Researcher: The target is aminoglycoside 6'-N-acetyltransferase from Micromonosporaceae.

Target sequence: MSVELRPLTRADFPALLRWLRADHVRAWWPNVPAALDAVERKYGPRVDGVSATRVFVIEVDGVPAGIVQCYRHADYPVWEKDVGLAGAAGLDYLVGEPDQLGRGVGAAAIGAAVPVAAALYPEVSQVVAVPQAANRGSCRALERAGFTLVAVRDLESDDPSDAGPSAIYSRAAR

Starting minibinder: GLGPDSPRYNEIAPAFLRWLAKSEEGIARFLEIYRQTKHPEVKKRNLRLFLEALAEHIEELERQ

Folding the sequences together gives this model.
Amino acid sequence: MSVELRPLTRADFPALLRWLRADHVRAWWPNVPAALDAVERKYGPRVDGVSATRVFVIEVDGVPAGIVQCYRHADYPVWEKDVGLAGAAGLDYLVGEPDQLGRGVGAAAIGAAVPVAAALYPEVSQVVAVPQAANRGSCRALERAGFTLVAVRDLESDDPSDAGPSAIYSRAAR
Amino acid sequence: GLGPDSPRYNEIAPAFLRWLAKSEEGIARFLEIYRQTKHPEVKKRNLRLFLEALAEHIEELERQ
């Protein structure tokens, strides 16, 4: 099994829409787009490089399976203050294809994303991910990828997908 | 996963705010995000930075 990352393109938007609407994804990934125009509004600027967030497609043996996104925490100071870790890049990910669940794809994708984030943001010393603590699959994937639990914190939210405490995970960037 | 672009936060990086300030479509997009934003600190910061970006853009146009 080969897991690689490549930049998101507009050709990926139909698959991305399908993944974000999947039940196992929207349980944890909020703001489900209704149609391709909503995908374009959120992700088009990221593809075009005008957003601070960079998005990559997870490929399993050359077949698209999900996304990883990376960003510099310093570009989002309110987020950075609430997370409470300095000099960090952030990492969010999903495995969208149901037949790829339970195969270690998440851990492999996270592992591939760390050096990508370090190259994008050479000033950061650590890579951070913040799943809900109840998302045990995501927590296990991060641990398999060498991340360490730093804190469990109840970050403020009125969104049902964010209910309950967040688990803050960190790994050295290099 | 929870991050700065989640519905709870809707935090917008300064470079993207500057890009949004440069067109009627970008301004409309900013207002959509602003109206939906619940986090008080993010809402206030997004607006302040957007207004600064808009003023900066207008000053640039005046110099051309």

Modeller: All structures and binding outcomes here are computed predictions, not measurements.

Researcher: The first round is L2A, at a loop leucine that only grazes target Y71 and D92. Does it strengthen, weaken or preserve binding?

Modeller: Strengthens, by this estimate, so L2A enters the baseline. Alanine skims target W79, D92 and V130. Binder E32 gains a salt bridge to target R41, while binder D5 loses its hydrogen bond to target Q69. The local contacts don't explain the gain.

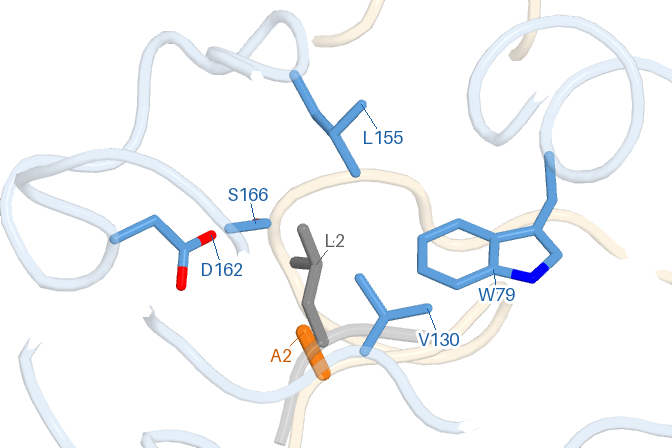
L2A, with the old side chain gray, the new orange, and target residues including W79 and V130 blue. Dashes in these pictures mark polar contacts in a single prediction; the description keeps to bonds found in a majority of the models.

Researcher: In the binder's loop, E11 rests against target Y76 and V78 and hydrogen-bonds to the backbone of V78 and W79; binder A13 also touches Y76. With E11Q and A13S, is binding tightened or loosened?

Modeller: Greatly loosened, by the prediction, with no reliable pose. Glutamine may be a poorer partner for those backbone groups, but the two substitutions aren't separated here.

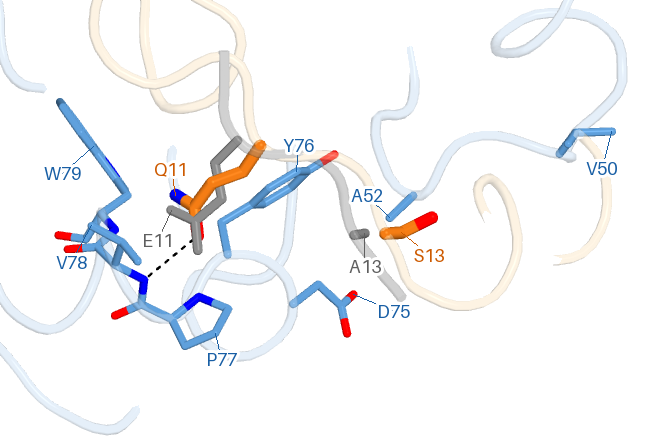
E11Q and A13S beside target Y76, V78 and W79.

Researcher: Do E11W and W19K make association less stable? They replace that glutamate and a first-helix tryptophan touching target V50.

Modeller: Yes, predicted association is far less stable, and no dependable pose emerges. Losing either glutamate's hydrogen bonds or tryptophan's hydrophobic contact could be responsible.

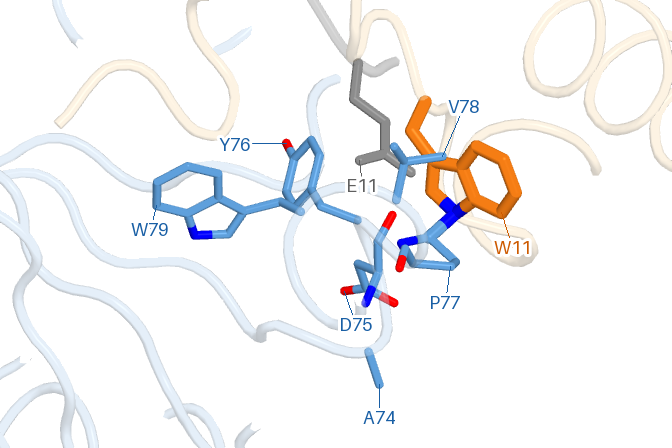
E11W beside target Y76, V78 and W79.

Researcher: Binder loop residue Y9 lies against target V78, W79 and D82, hydrogen-bonding to D82. Verdict on Y9L?

Modeller: Strongly detrimental, as modelled. Leucine touches target W79 and S157, and binder E41 loses its salt bridge to target K81, though binder H39 gains a hydrogen bond to target E156. The site probably needs tyrosine's ring and hydroxyl.

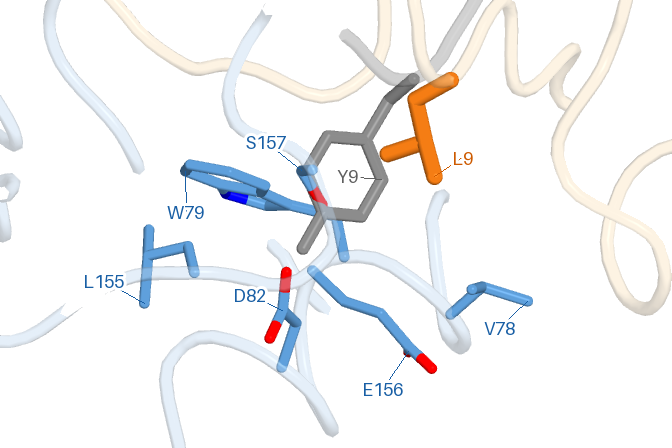
Y9L with target V78, W79, D82 and S157.

Researcher: Binder loop residue D5 forms salt bridges with target K42 and R46, near the like-charged D92. Is the D5S version a better binder than the baseline?

Modeller: No, it's predicted to be much poorer. Serine finds no lasting contact, the pose shifts, and binder P4 leaves target Y71, Y76 and W79. The negative charge likely anchors the loop.

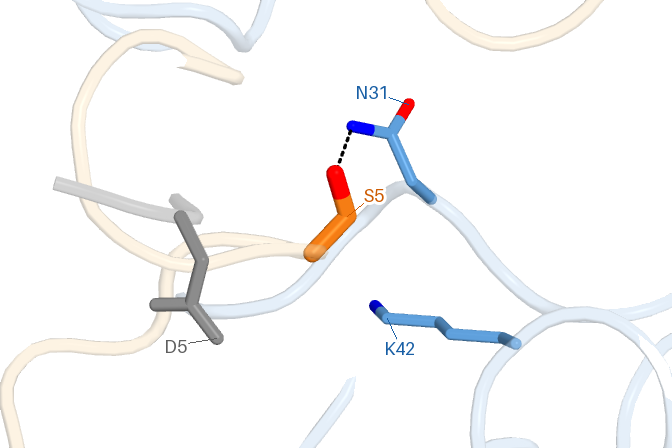
D5S near target N31 and K42, with the old binder overlaid on the new pose.

Researcher: The binder's first-helix F16 meets target P45, V50 and S51, and its third-helix R45 meets target P77. Would F16Q with R45Q be a stronger or weaker candidate?

Modeller: Weaker, the prediction suggests. Binder Q16 keeps only target S51, while Q45 touches target P77 and V78. The binder's E32 salt bridge also disappears. Which substitution matters is unresolved.

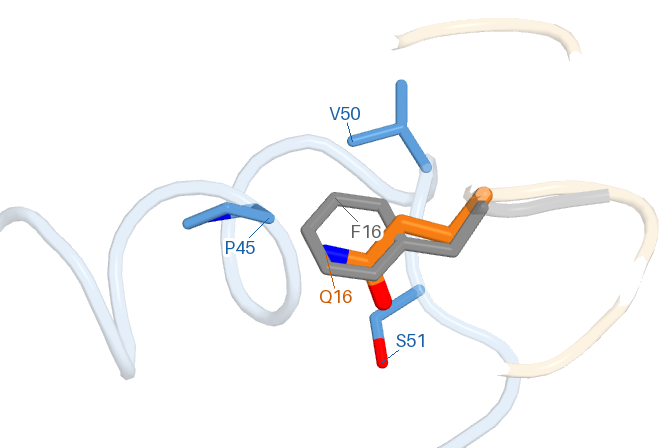
F16Q beside target P45, V50 and S51.

Researcher: D5N and A13V alter the salt-bridging aspartate and the alanine against target Y76. What is your estimate for binding?

Modeller: It weakens greatly, by this estimate, leaving no trustworthy pose. Asparagine keeps aspartate's shape without its charge, which fits a need for the salt bridges, although valine may contribute.

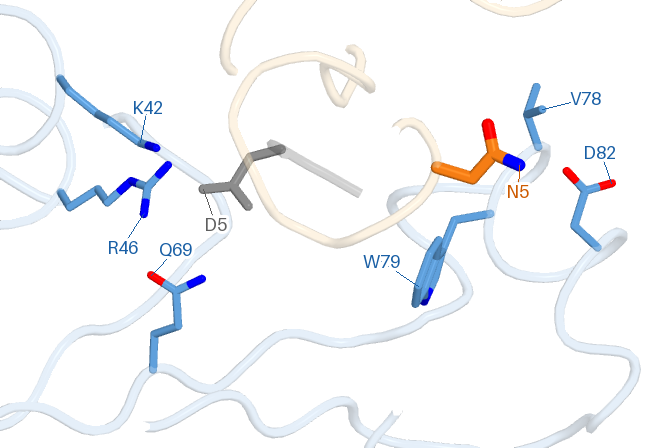
D5N near target K42, R46 and Q69, with the variant overlaid on the earlier pose.

Researcher: Binder loop residue P4 nestles among target Y71, Y76 and W79, while binder E11 holds the target backbone. Do P4L and E11A tighten or loosen binding?

Modeller: They loosen it sharply in the model, and the pose is different. Leucine touches target Y71 and Y76, and alanine Y76; their backbones hydrogen-bond to target R46 and A52 respectively. Either original residue may be needed to position the loop.

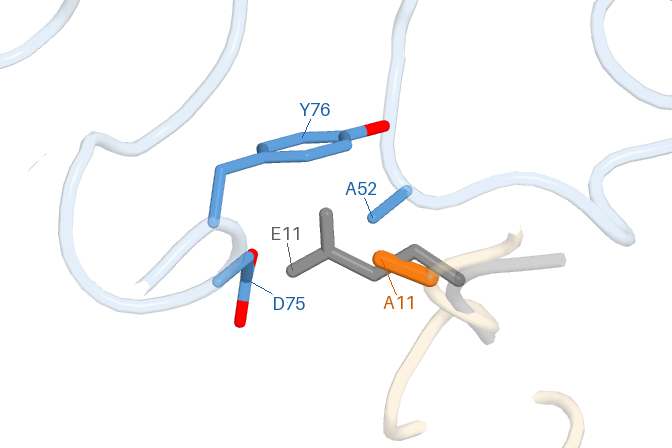
E11A near target A52 and Y76, with the old binder overlaid on the new pose.

Researcher: Does A13S alone, at the contact with target Y76, make association less stable?

Modeller: Yes, computed stability falls. Serine still touches Y76, and binder G1 and A2 gain backbone hydrogen bonds to target W28 and V130, so the contacts leave the decline unexplained.

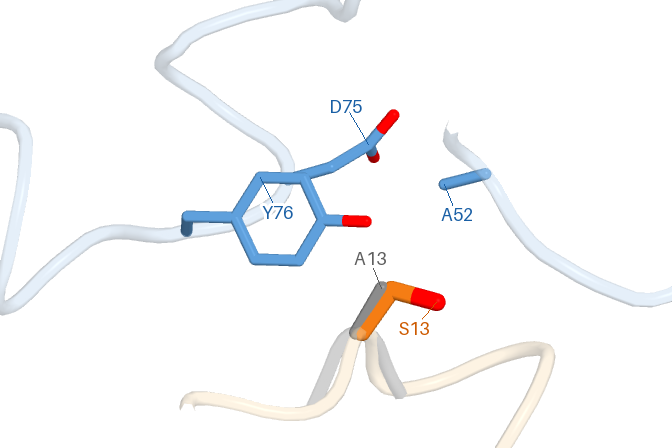
A13S beside target A52, D75 and Y76.

Researcher: Verdict on A13D with F16E, replacing the alanine on target Y76 and the phenylalanine on target P45, V50 and S51?

Modeller: Beneficial, as predicted, and both join the baseline. Aspartate contacts target S51, A52 and Y76, hydrogen-bonding to Y76 and the A52 backbone. Glutamate hydrogen-bonds to target S51 and, backbone to backbone, V50. Binder D5 regains target Q69. These polar contacts may outweigh the lost ring, though neither substitution can be credited alone.

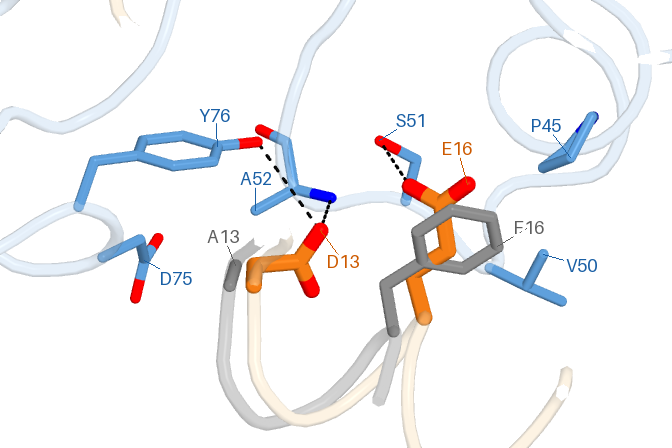
A13D and F16E with target V50, S51, A52 and Y76.

Researcher: Binder D5 now engages target N31, K42, R46 and Q69, and its loop neighbour P7 touches target P30, N31 and D159. Does D5M with P7K bind better than the baseline?

Modeller: No, it's modelled as poorer. In a shifted pose, methionine lies among target D92, Y93, A129, P131 and L142, and lysine against target Y71 and W79. That packing apparently cannot replace the salt bridges and binder P4's displaced contacts.

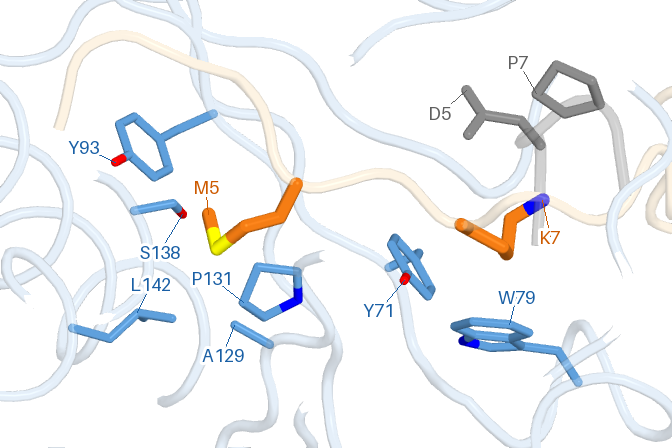
D5M and P7K near target Y71, W79 and Y93, with the old binder overlaid on the new pose.

Researcher: In the binder's loop, A2 touches target W79 and bonds to the V130 backbone, while R8 lies along target E156 and S157. Would A2S with R8A be stronger or weaker?

Modeller: Neither; predicted binding is about equivalent, so the baseline stays. Both new residues only brush the target, suggesting that the old side chains contribute little.

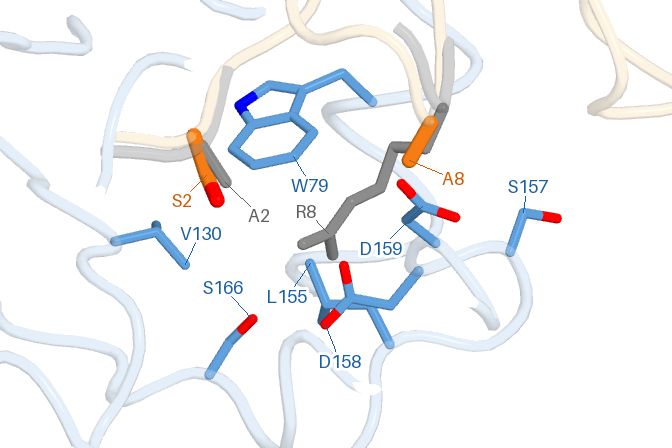
R8A and A2S with target W79, V130, S157 and D159.

Researcher: R8Y replaces that same arginine, and R29Y a second-helix arginine against the like-charged target R41. Is binding strengthened, weakened or preserved?

Modeller: Strengthened, by this estimate, and both enter the baseline. Binder Y8 contacts target E156, D158 and D159, hydrogen-bonding to D158, while binder Y29 rests on R41. Added packing, relieved repulsion or both could explain it.

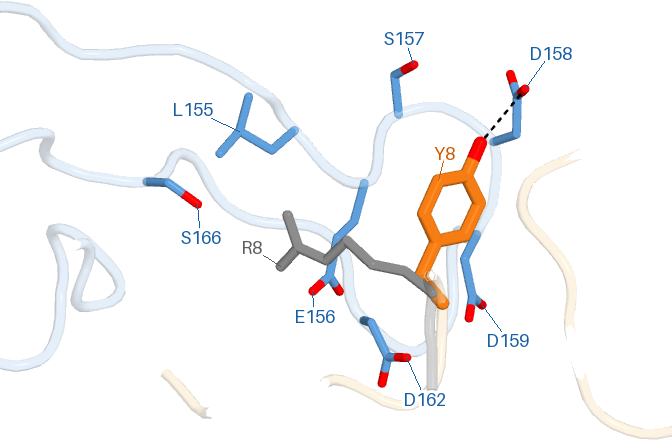
R8Y beside target E156, D158 and D159.

Researcher: In the binder's loop, S6 hydrogen-bonds to target E156, and P7 touches target P30 and N31. With S6D and P7E, is binding tightened or loosened?

Modeller: Seemingly neither in the model, and the baseline stands. Aspartate loses the bond and puts like charge near E156, while glutamate keeps only N31. The contacts don't explain this tolerance.

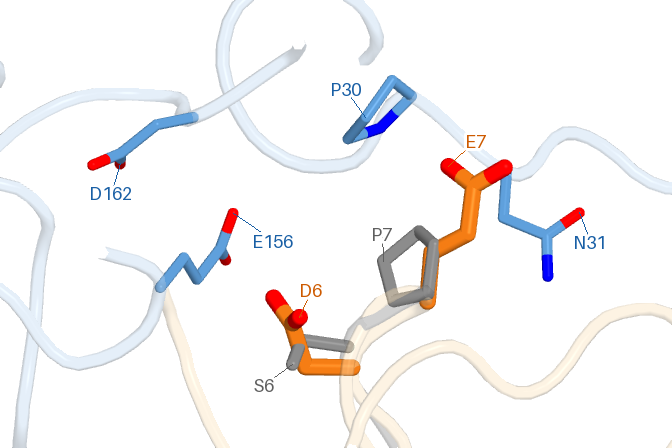
P7E and S6D with target P30, N31 and E156.

Researcher: Binder P4 occupies the target's aromatic cluster, and binder Y9 now hydrogen-bonds to target D82 and the L155 backbone. Do P4I and Y9N destabilize association?

Modeller: Yes, severely, as computed. The pose shifts, taking isoleucine to target Y93, P131, S138 and L142, while asparagine hardly reaches target N31. Both substitutions plausibly remove anchors.

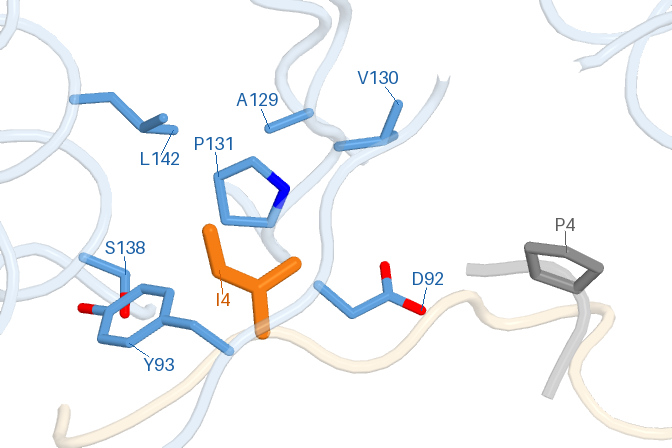
P4I near target Y93, P131 and L142, with the old binder overlaid on the new pose.

Researcher: Binder D5 pairs with target K42 and R46, and third-helix E41 with target K81, also touching V78. Verdict on D5F with E41D?

Modeller: Highly detrimental, by prediction. The pose moves, with phenylalanine on target W29 and the shorter aspartate keeping only V78. Lost salt bridges are a likely cause.

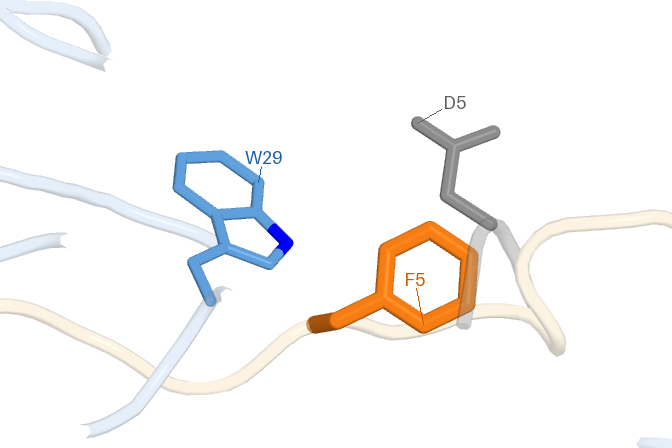
D5F near target W29, with the old binder overlaid on the new pose.

Researcher: Would P4G with S6N be stronger or weaker? They replace the proline on target Y71, Y76 and W79 and the serine bonded to target E156.

Modeller: Much weaker, the model suggests. In a shifted pose, glycine makes only glancing contacts, and asparagine hydrogen-bonds to target D92 and, through its backbone, Q69. Losing proline's ring and rigidity may unseat the loop, though that effect isn't isolated.

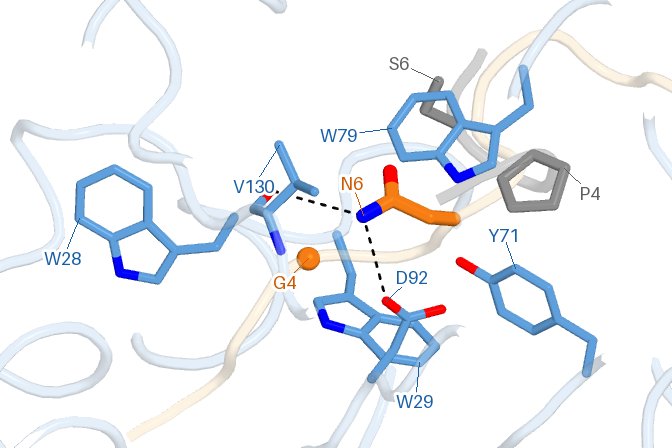
P4G and S6N near target Y71, W79 and D92, with the old binder overlaid on the new pose.

Researcher: Binder loop residue G3 scarcely contacts target Y71, W79 and D92. Is the G3E version better than the baseline?

Modeller: No, it's expected to bind far more poorly. Glutamate reaches target Y93 and V95 as the pose shifts and binder P4 leaves its aromatic cluster. The original site may lack room for a side chain, especially an acid near target D92.

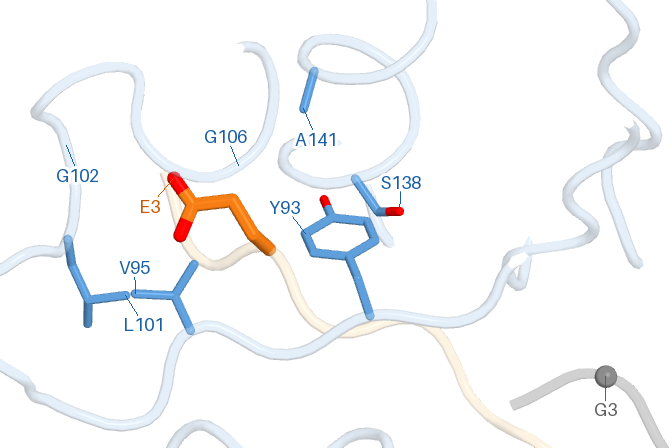
G3E near target Y93 and V95, with the old binder overlaid on the new pose.

Researcher: Which design is best overall?

Modeller: The one carrying L2A, R8Y, A13D, F16E and R29Y. It has a confidently modelled interface and is predicted to bind far better than the start.

Final sequence: GAGPDSPYYNEIDPAELRWLAKSEEGIAYFLEIYRQTKHPEVKKRNLRLFLEALAEHIEELERQ

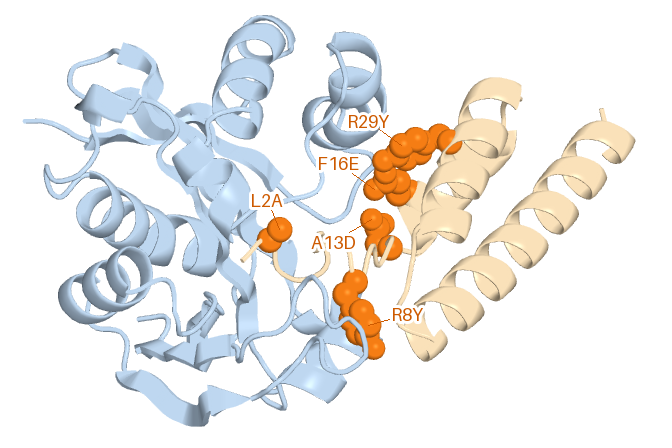
The final complex, with the target pale blue, the binder pale orange and the substituted side chains as orange spheres.

Researcher: What does this target want from a binder?

Modeller: The predictions favor a precisely seated loop: glycine at 3, proline at 4 against the target's aromatics, aspartate at 5 for target K42 and R46, tyrosine at 9 for target W79 and D82, and glutamate at 11 for the target backbone at V78 and W79. The evidence for 4 and 11 comes only from paired substitutions.

Around that core, they favor a small residue at binder position 2, acids at 13 and 16 together for hydrogen bonds around target S51 and A52, and tyrosines at 8 and 29 together. Positions 6 and 7 tolerate a pair of acids. They disfavor serine at 13, glutamate at 3, losing the charge at 5 or 11, and removing the rings at 4 or 9.